Side-chain substitutions in a minibinder against an AsnC family transcriptional regulator

The target, an AsnC family transcriptional regulator from Lysinibacillus: MDFINEMILKELKEDSRISMSELGRRVHLSAPAVRERIRQLEEQNVIKRYTLDINKKALGYPIDAIVEATIKNNRYADFKEHLKVYTNIDFCYRISGESCFLLKGHFQSFPDVEQFIDALQPYAHTKTNFIFSDICEDV

The starting design, a 70-residue minibinder: PNPAEKPRLRYRIRRMRRWLRISRATYRENLADIAANGMTPDKARDKANIEKVIRIMREHIAEEERELAQ

Backbone model:
């Protein structure tokens, strides 16, 4: 990864709507040269996709929960398939340790949290903690 | 609730109370840190967020307790 590409990625992380002309000024390249570098970063899967960081609290989801799930009876595939019914799961990682997944979800209410946890019981033992802040958030 | 549902409701209330207890422990740690090291914008935000979640937990527990009493 050359230094210019690192600068391009840094600028895009700060503002992915930045114009190619402005980005070119910041990295000392023409707009066409910047576009070509971005195209190569996309083709190489260095830029995987463009997405949004959405304020879920503003949409009526004030509750963020982290759930550790220890799989019962080797039901890994069933657990993963079950999770597909949910649109409110932010991530779910397979982590080291005994049969463990770490997931994060956003919820409108504690009844919704309870329903979610209850639905996992056939597949996993769970441990739940609530998130109060993201200490790495810049703004 | 019918008699068969009361054990599940009691379990849910116990689970909610456990979650409340854990959240209150975090709240006390936040308050102790503020007392020892001073307030900052980050600590004030954490305090407000913890207070909001605890309030919502307490409201839900009260609703479940009322249901159990019926």
């Amino acid at each position: 990864m050359d230094f210019i590409n690192e600068m391009i990625l840094k600028e895009l992380k700060e503002d992915s709507r930045i114009s190619m002309s402005e980005l070119g000024r910041r990295v000392h390249l023409s707009a066409p040269a910047v576009r070509e570098r971005i195209r190569q970063l996309e083709e190489q899967n260095v830029i995987k996709r463009y997405t949004l960081d959405i304020n879920k609290k503003a949409l009526g989801y004030p509750i963020d929960a982290i759930v550790e799930a220890t799989i019962k009876n080797n039901r890994y595939a069933d657990f993963k398939e079950h999770l597909k019914v949910y649109t409110n799961i932010d991530f779910c990682y397979r982590i080291s340790g005994e049969s463990c997944f770490l997931l994060k979800g956003h919820f409108q209410s504690f009844p919704d949290v309870e329903q979610f946890i209850d639905a996992l019981q056939p597949y996993a033992h769970t441990k739940t903690n609530f998130i109060f802040s993201d200490i790495c958030e810049d703004v | 609730p019918n008699p068969a549902e009361k054990p599940r409701l009691r379990y849910r209330i116990r689970r909610m109370r456990r979650w409340l207890r854990i959240s209150r422990a975090t709240y006390r740690e936040n308050l102790a840190d503020i007392a020892a090291n001073g307030m900052t914008p980050d600590k004030a935000r954490d305090k407000a967020n913890i207070e909001k979640v605890i309030r919502i937990m307490r409201e839900h527990i009260a609703e479940e307790e009322r249901e159990l009493a019926q």

The site combined a hydrophobic surface, including target F110, V113, F130 and F132, with an acidic edge at E114 and D118. The binder's first helix directed R12 and R15 at that edge and laid M16, W19 and T26 along the hydrophobic surface. Its second helix ran from D46, beside target S133, past F132 and F110 to H60 and E64, near target E114. Nothing was tested at the bench: all structures and effects on binding were computed. Each trial was compared with the parent, the best design up to that point.

1. R12F caused a large predicted loss. In the parent, this first-helix arginine lay against target E114 and formed a salt bridge with D118. The variant could not be placed reliably on the target, so its contacts were unknown, but an uncharged ring could not have kept the salt bridge.

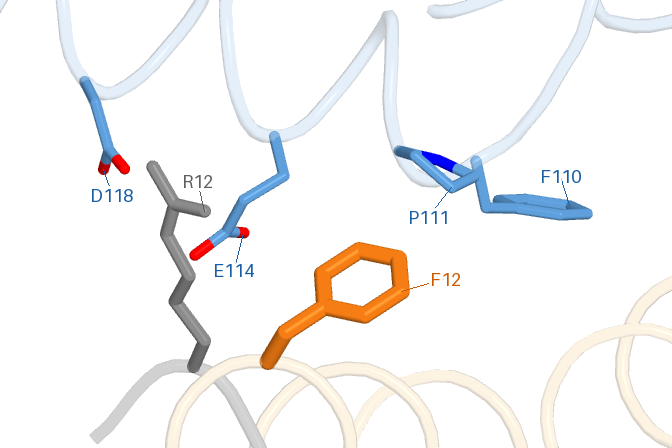
Binder R12F, with the old side chain in gray, the new one in orange and target F110, P111, E114 and D118 in blue. These views use one predicted model apiece and draw its polar contacts as dashes; the text counts only contacts that most of the models share.

2. I56L gave a far better predicted binder and became the parent. On the second helix, isoleucine had contacted only target F110, whereas leucine also reached P62 and I63, and binder V53 now met F110 too. Leucine branches farther from the backbone, which probably let it fill this hydrophobic corner more completely.

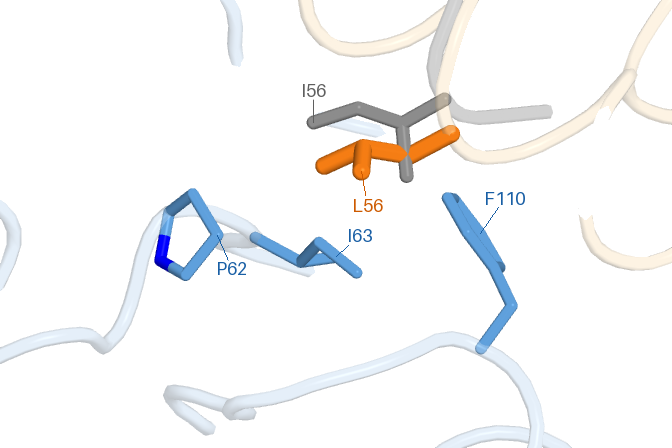
Binder I56L beside target P62, I63 and F110.

3. S23E+E64K came out far behind in the prediction. Binder S23 had grazed target F130 and F132, while glutamate grazed only F130. Lysine removed the like-charge pairing between binder E64 and target E114 but found no stable partner, and target F132 lost binder V53 while gaining D46. A larger, charged residue beside the aromatic rings was a plausible cause, although the substitutions were not separated.

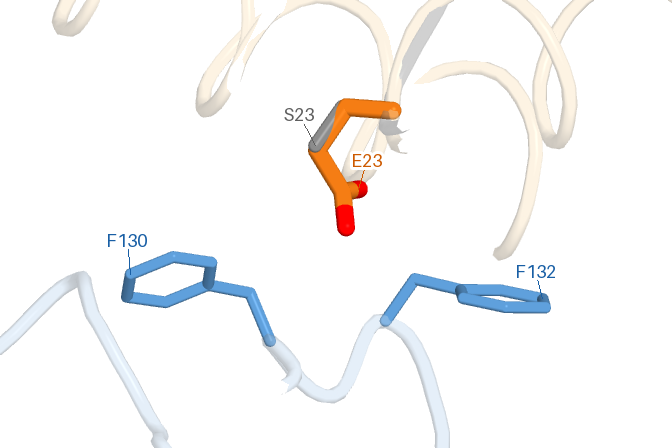
Binder S23E near target F130 and F132.

4. I22E+D46E was predicted to improve binding, and both substitutions were carried forward. Binder position 22 stayed at the fringe of target T128 and N129. At position 46, glutamate kept the hydrogen bond to target S133 and also packed against that residue, while binder W19 lost contact with target I117. The longer reach of E46 may have helped, but the gain belonged to the pair.

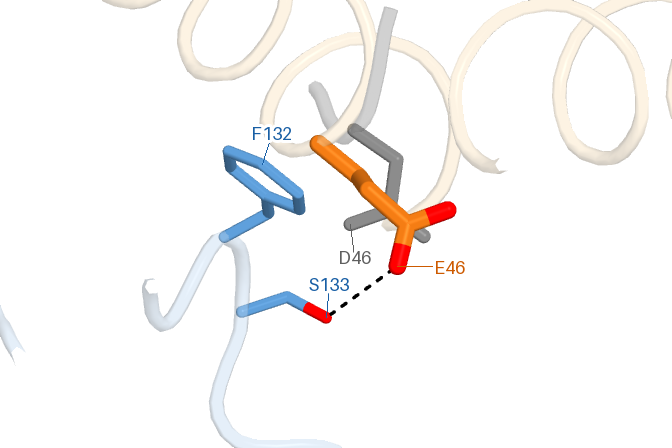
Binder D46E with target F132 and S133.

5. R15W+N49F was predicted to impair binding severely. Binder R15 had formed salt bridges with target E114 and D118 and rested on I117, while N49 had hydrogen-bonded to the backbone of target F132. No trustworthy arrangement of the complex emerged. Exchanging either polar side chain for a bulky aromatic one could have been responsible.

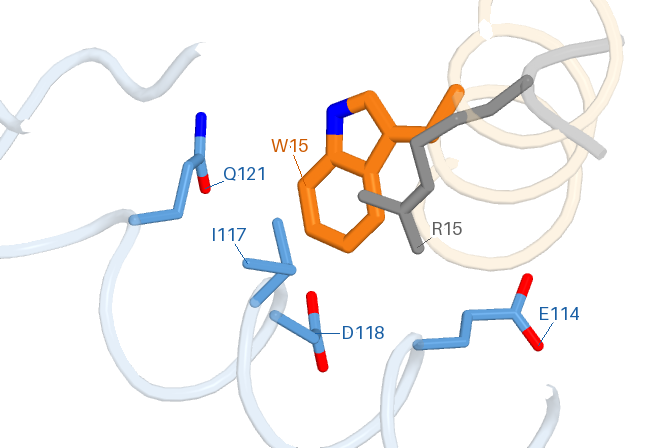
Binder R15W with target E114, I117, D118 and Q121.

6. H60E made a poorer predicted binder. Glutamate preserved this second-helix position's packing against target F110 and P111 but lost the hydrogen bond to E114. Placing one acid near another probably added to the cost, which a new contact between binder W19 and target F110 did not offset.

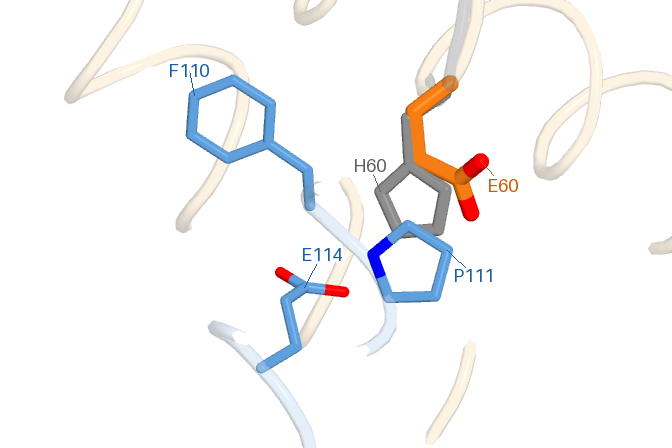
Binder H60E beside target F110, P111 and E114.

7. N30V+E64L left predicted binding essentially unchanged, and the parent was retained. Binder position 30 had no lasting target contact with either side chain. Leucine at 64 removed the like charge near target E114 and only brushed that residue. Binder R12 switched its salt bridge from target D118 to E114, and R15 left target I117, so small effects may have cancelled.

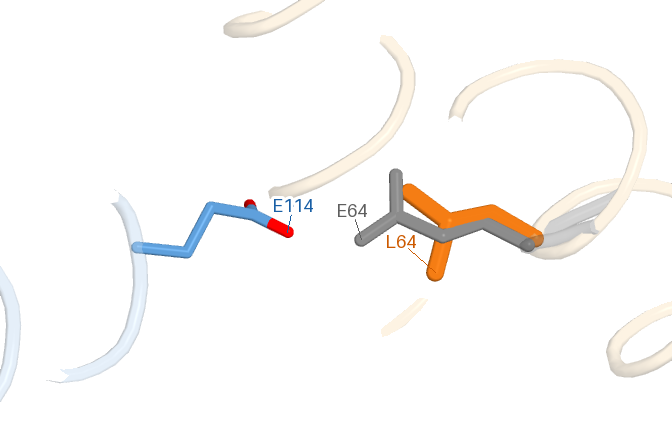
Binder E64L near target E114.

8. W19L+I50V produced a large predicted loss. Binder W19 had spanned target V113, T128 and F130, whereas leucine reached only F130. Valine at 50 still contacted target F132, but binder L56 lost I63. Near target D138, binder R45 gained a salt bridge and D42 brought a like charge close. Removal of the broad indole ring seemed the likeliest cause, though it was not isolated.

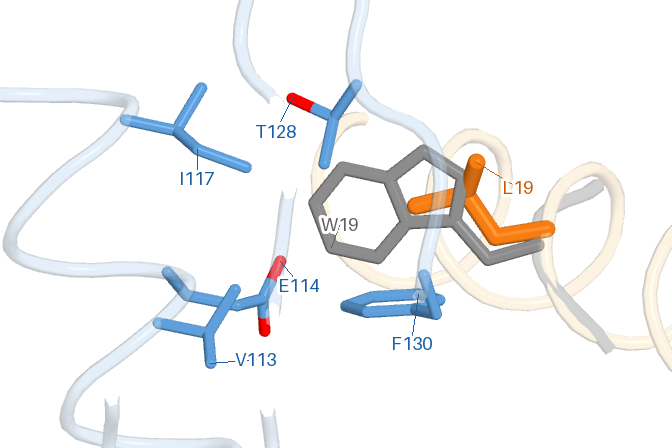
Binder W19L with target V113, E114, I117, T128 and F130.

9. S23L came out behind in the prediction. Leucine packed against target F132, which serine had only skimmed, and no other contact changed. The contacts did not explain the loss, although this first-helix position may simply have suited a small side chain.

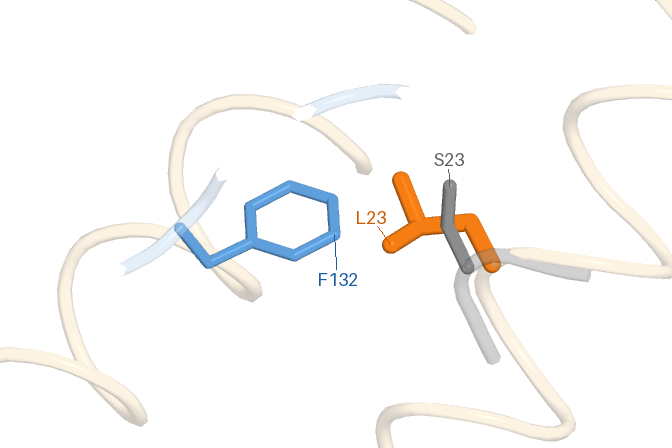
Binder S23L beside target F132.

10. P7A made no appreciable difference to the prediction and was not kept. Neither proline nor alanine, early in the binder's first helix, held a persistent contact with the target, consistent with a position outside the interface.

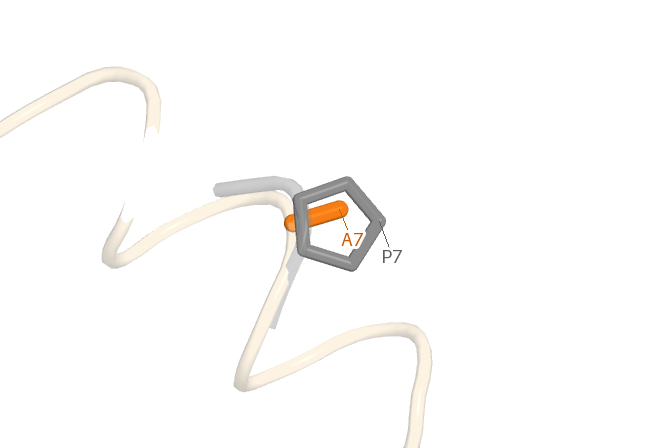
Binder P7A, with no target residue close enough to be drawn.

11. I50P+E64W gave a much poorer predicted binder. Proline retained the contact with target F132, and tryptophan, replacing the acid near E114, only grazed P111 and E114. Contacts shifted along the binder's first helix: among other changes, M16 lost target E114 and W19 exchanged target V113 for F110. Proline lacks a backbone hydrogen-bond donor and may have distorted the second helix, but the bulky tryptophan could also have contributed.

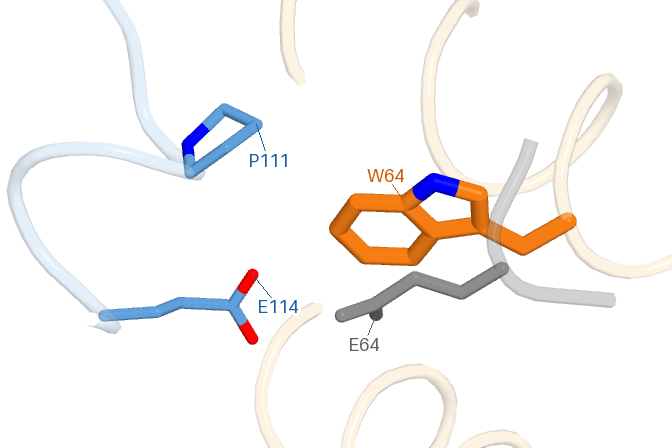
Binder E64W near target P111 and E114.

12. W19Y+L56F was predicted to impair binding. Tyrosine at 19 kept target T128 and F130 but traded V113 for I117. Phenylalanine at 56 kept target P62 and F110 but lost I63, and binder K52 parted from P62. Either ring may have matched the shape of the surface less closely than the side chain it replaced.

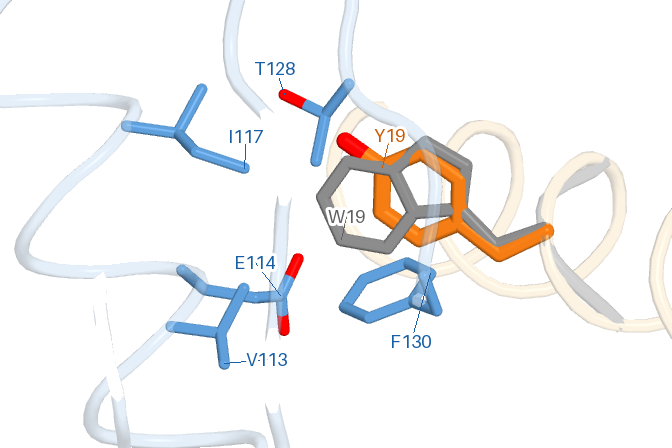
Binder W19Y with target V113, E114, I117, T128 and F130.

13. R15L+E46I fell far behind the parent in the prediction. Leucine at 15 gave up the salt bridges to target E114 and D118 and the contact with I117. Isoleucine at 46 still lay against target S133 but could not supply the hydrogen bond. Losing polar interactions on both helices probably outweighed the new packing of binder H60 against target E114.

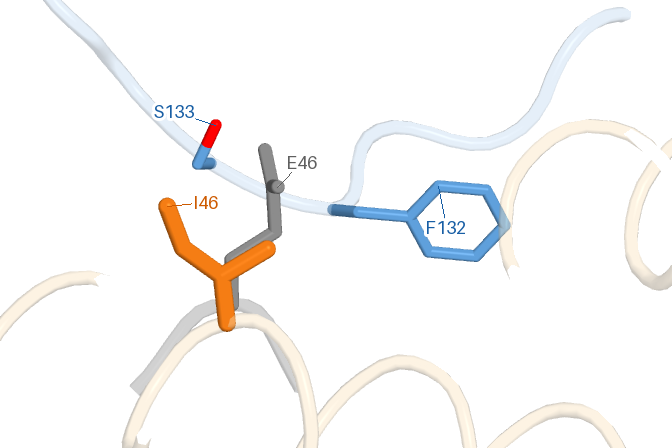
Binder E46I with target F132 and S133.

14. R12K+E64F led to a large predicted loss. Lysine kept the positive charge but scarcely reached target E114 and D118, losing the arginine's packing and salt bridge. Phenylalanine at 64 replaced a like charge with packing against E114, while binder R15 lost target I117 and binder D42 approached the acidic target D138. Charge alone may have been insufficient at position 12, although F64 could have shared the blame.

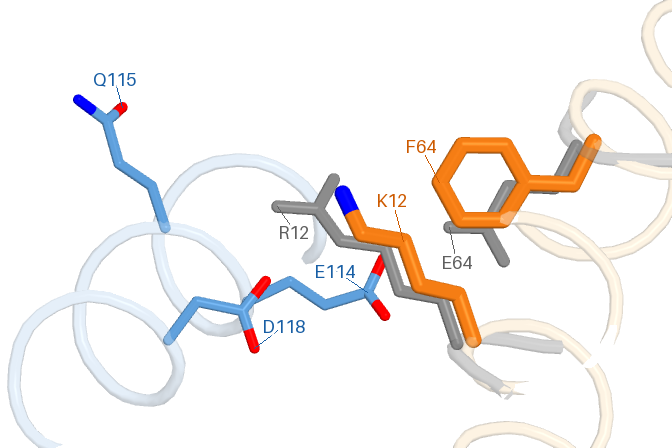
Binder R12K+E64F with target E114, Q115 and D118.

15. R45M+L56V was predicted to impair binding greatly. Binder R45 had made only glancing contact with target V139, and methionine made none that lasted. Valine at 56 retained target F110 but lost P62 and I63, and binder K52 also lost P62. This resembled the limited reach of the original isoleucine and pointed to position 56 as the probable cause.

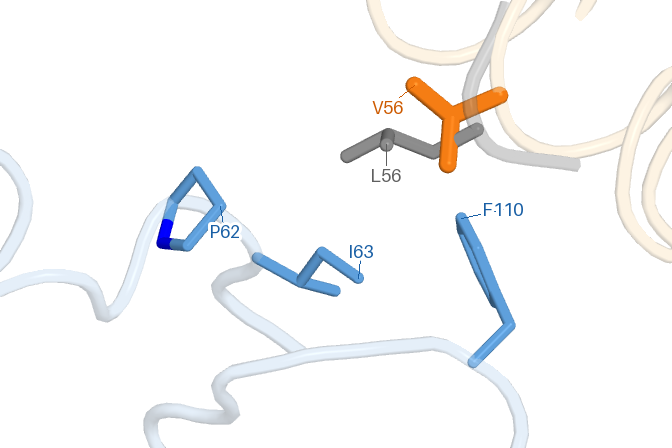
Binder L56V beside target P62, I63 and F110.

16. D42A+E64L brought a predicted gain and became the parent. Alanine at 42 packed against target D138, where aspartate had held no stable contact, and binder R45 formed a salt bridge with D138. Leucine at 64 again removed an acid near target E114. Binder R12 moved its salt bridge from target D118 to E114, and R15 shifted its packing from target I117 to E114. Since E64L had been neutral alongside N30V, D42A or its combination with L64 probably made the difference.

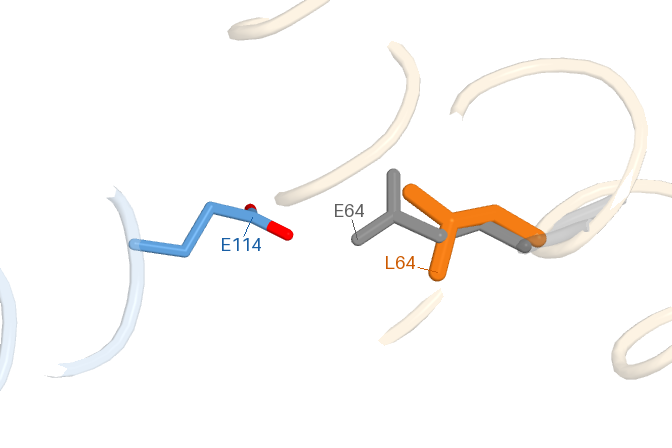
Binder E64L beside target E114.

The best design came from trial 16. It carried I22E+D42A+D46E+I56L+E64L, had a confidently modelled interface and was a far better predicted binder than the starting design.

Its sequence was: PNPAEKPRLRYRIRRMRRWLRESRATYRENLADIAANGMTPAKAREKANIEKVIRLMREHIAELERELAQ

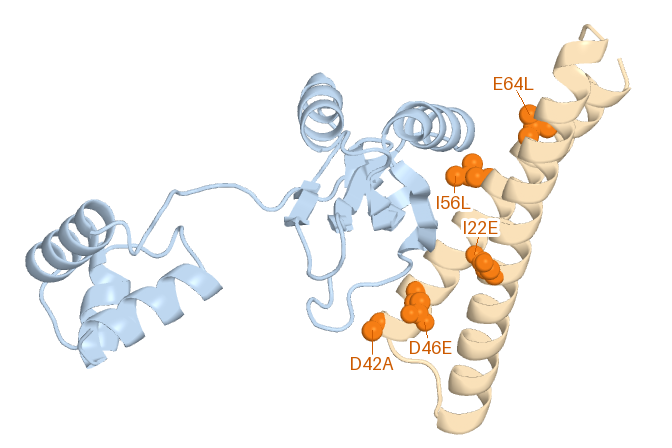
The whole final complex, with the target in pale blue, the binder in pale orange and side chains that differ from the start as orange spheres.

Overall, the predictions favored a closely fitted hydrophobic core bordered by polar contacts. At the center, binder W19 spread over target F110, V113, T128 and F130, and L56 reached target P62, I63 and F110, supported by binder M16, I50, V53 and M57. The target's acidic E114 and D118 were best served by arginines at binder positions 12 and 15 and a hydrogen-bonding histidine at 60. Along the target loop, the preferred arrangement had binder E46 hydrogen-bonded to S133, N49 bonded to the F132 backbone, and a small, neutral residue at 42 with R45 beside target D138. The predictions disfavored an aromatic ring at 12, an acid at 60 and a larger residue at 23. On the less direct evidence of paired substitutions, they also argued against lysine at 12, hydrophobic replacements at 15, 46 or 49, a smaller side chain at 19, proline at 50, and valine or phenylalanine at 56.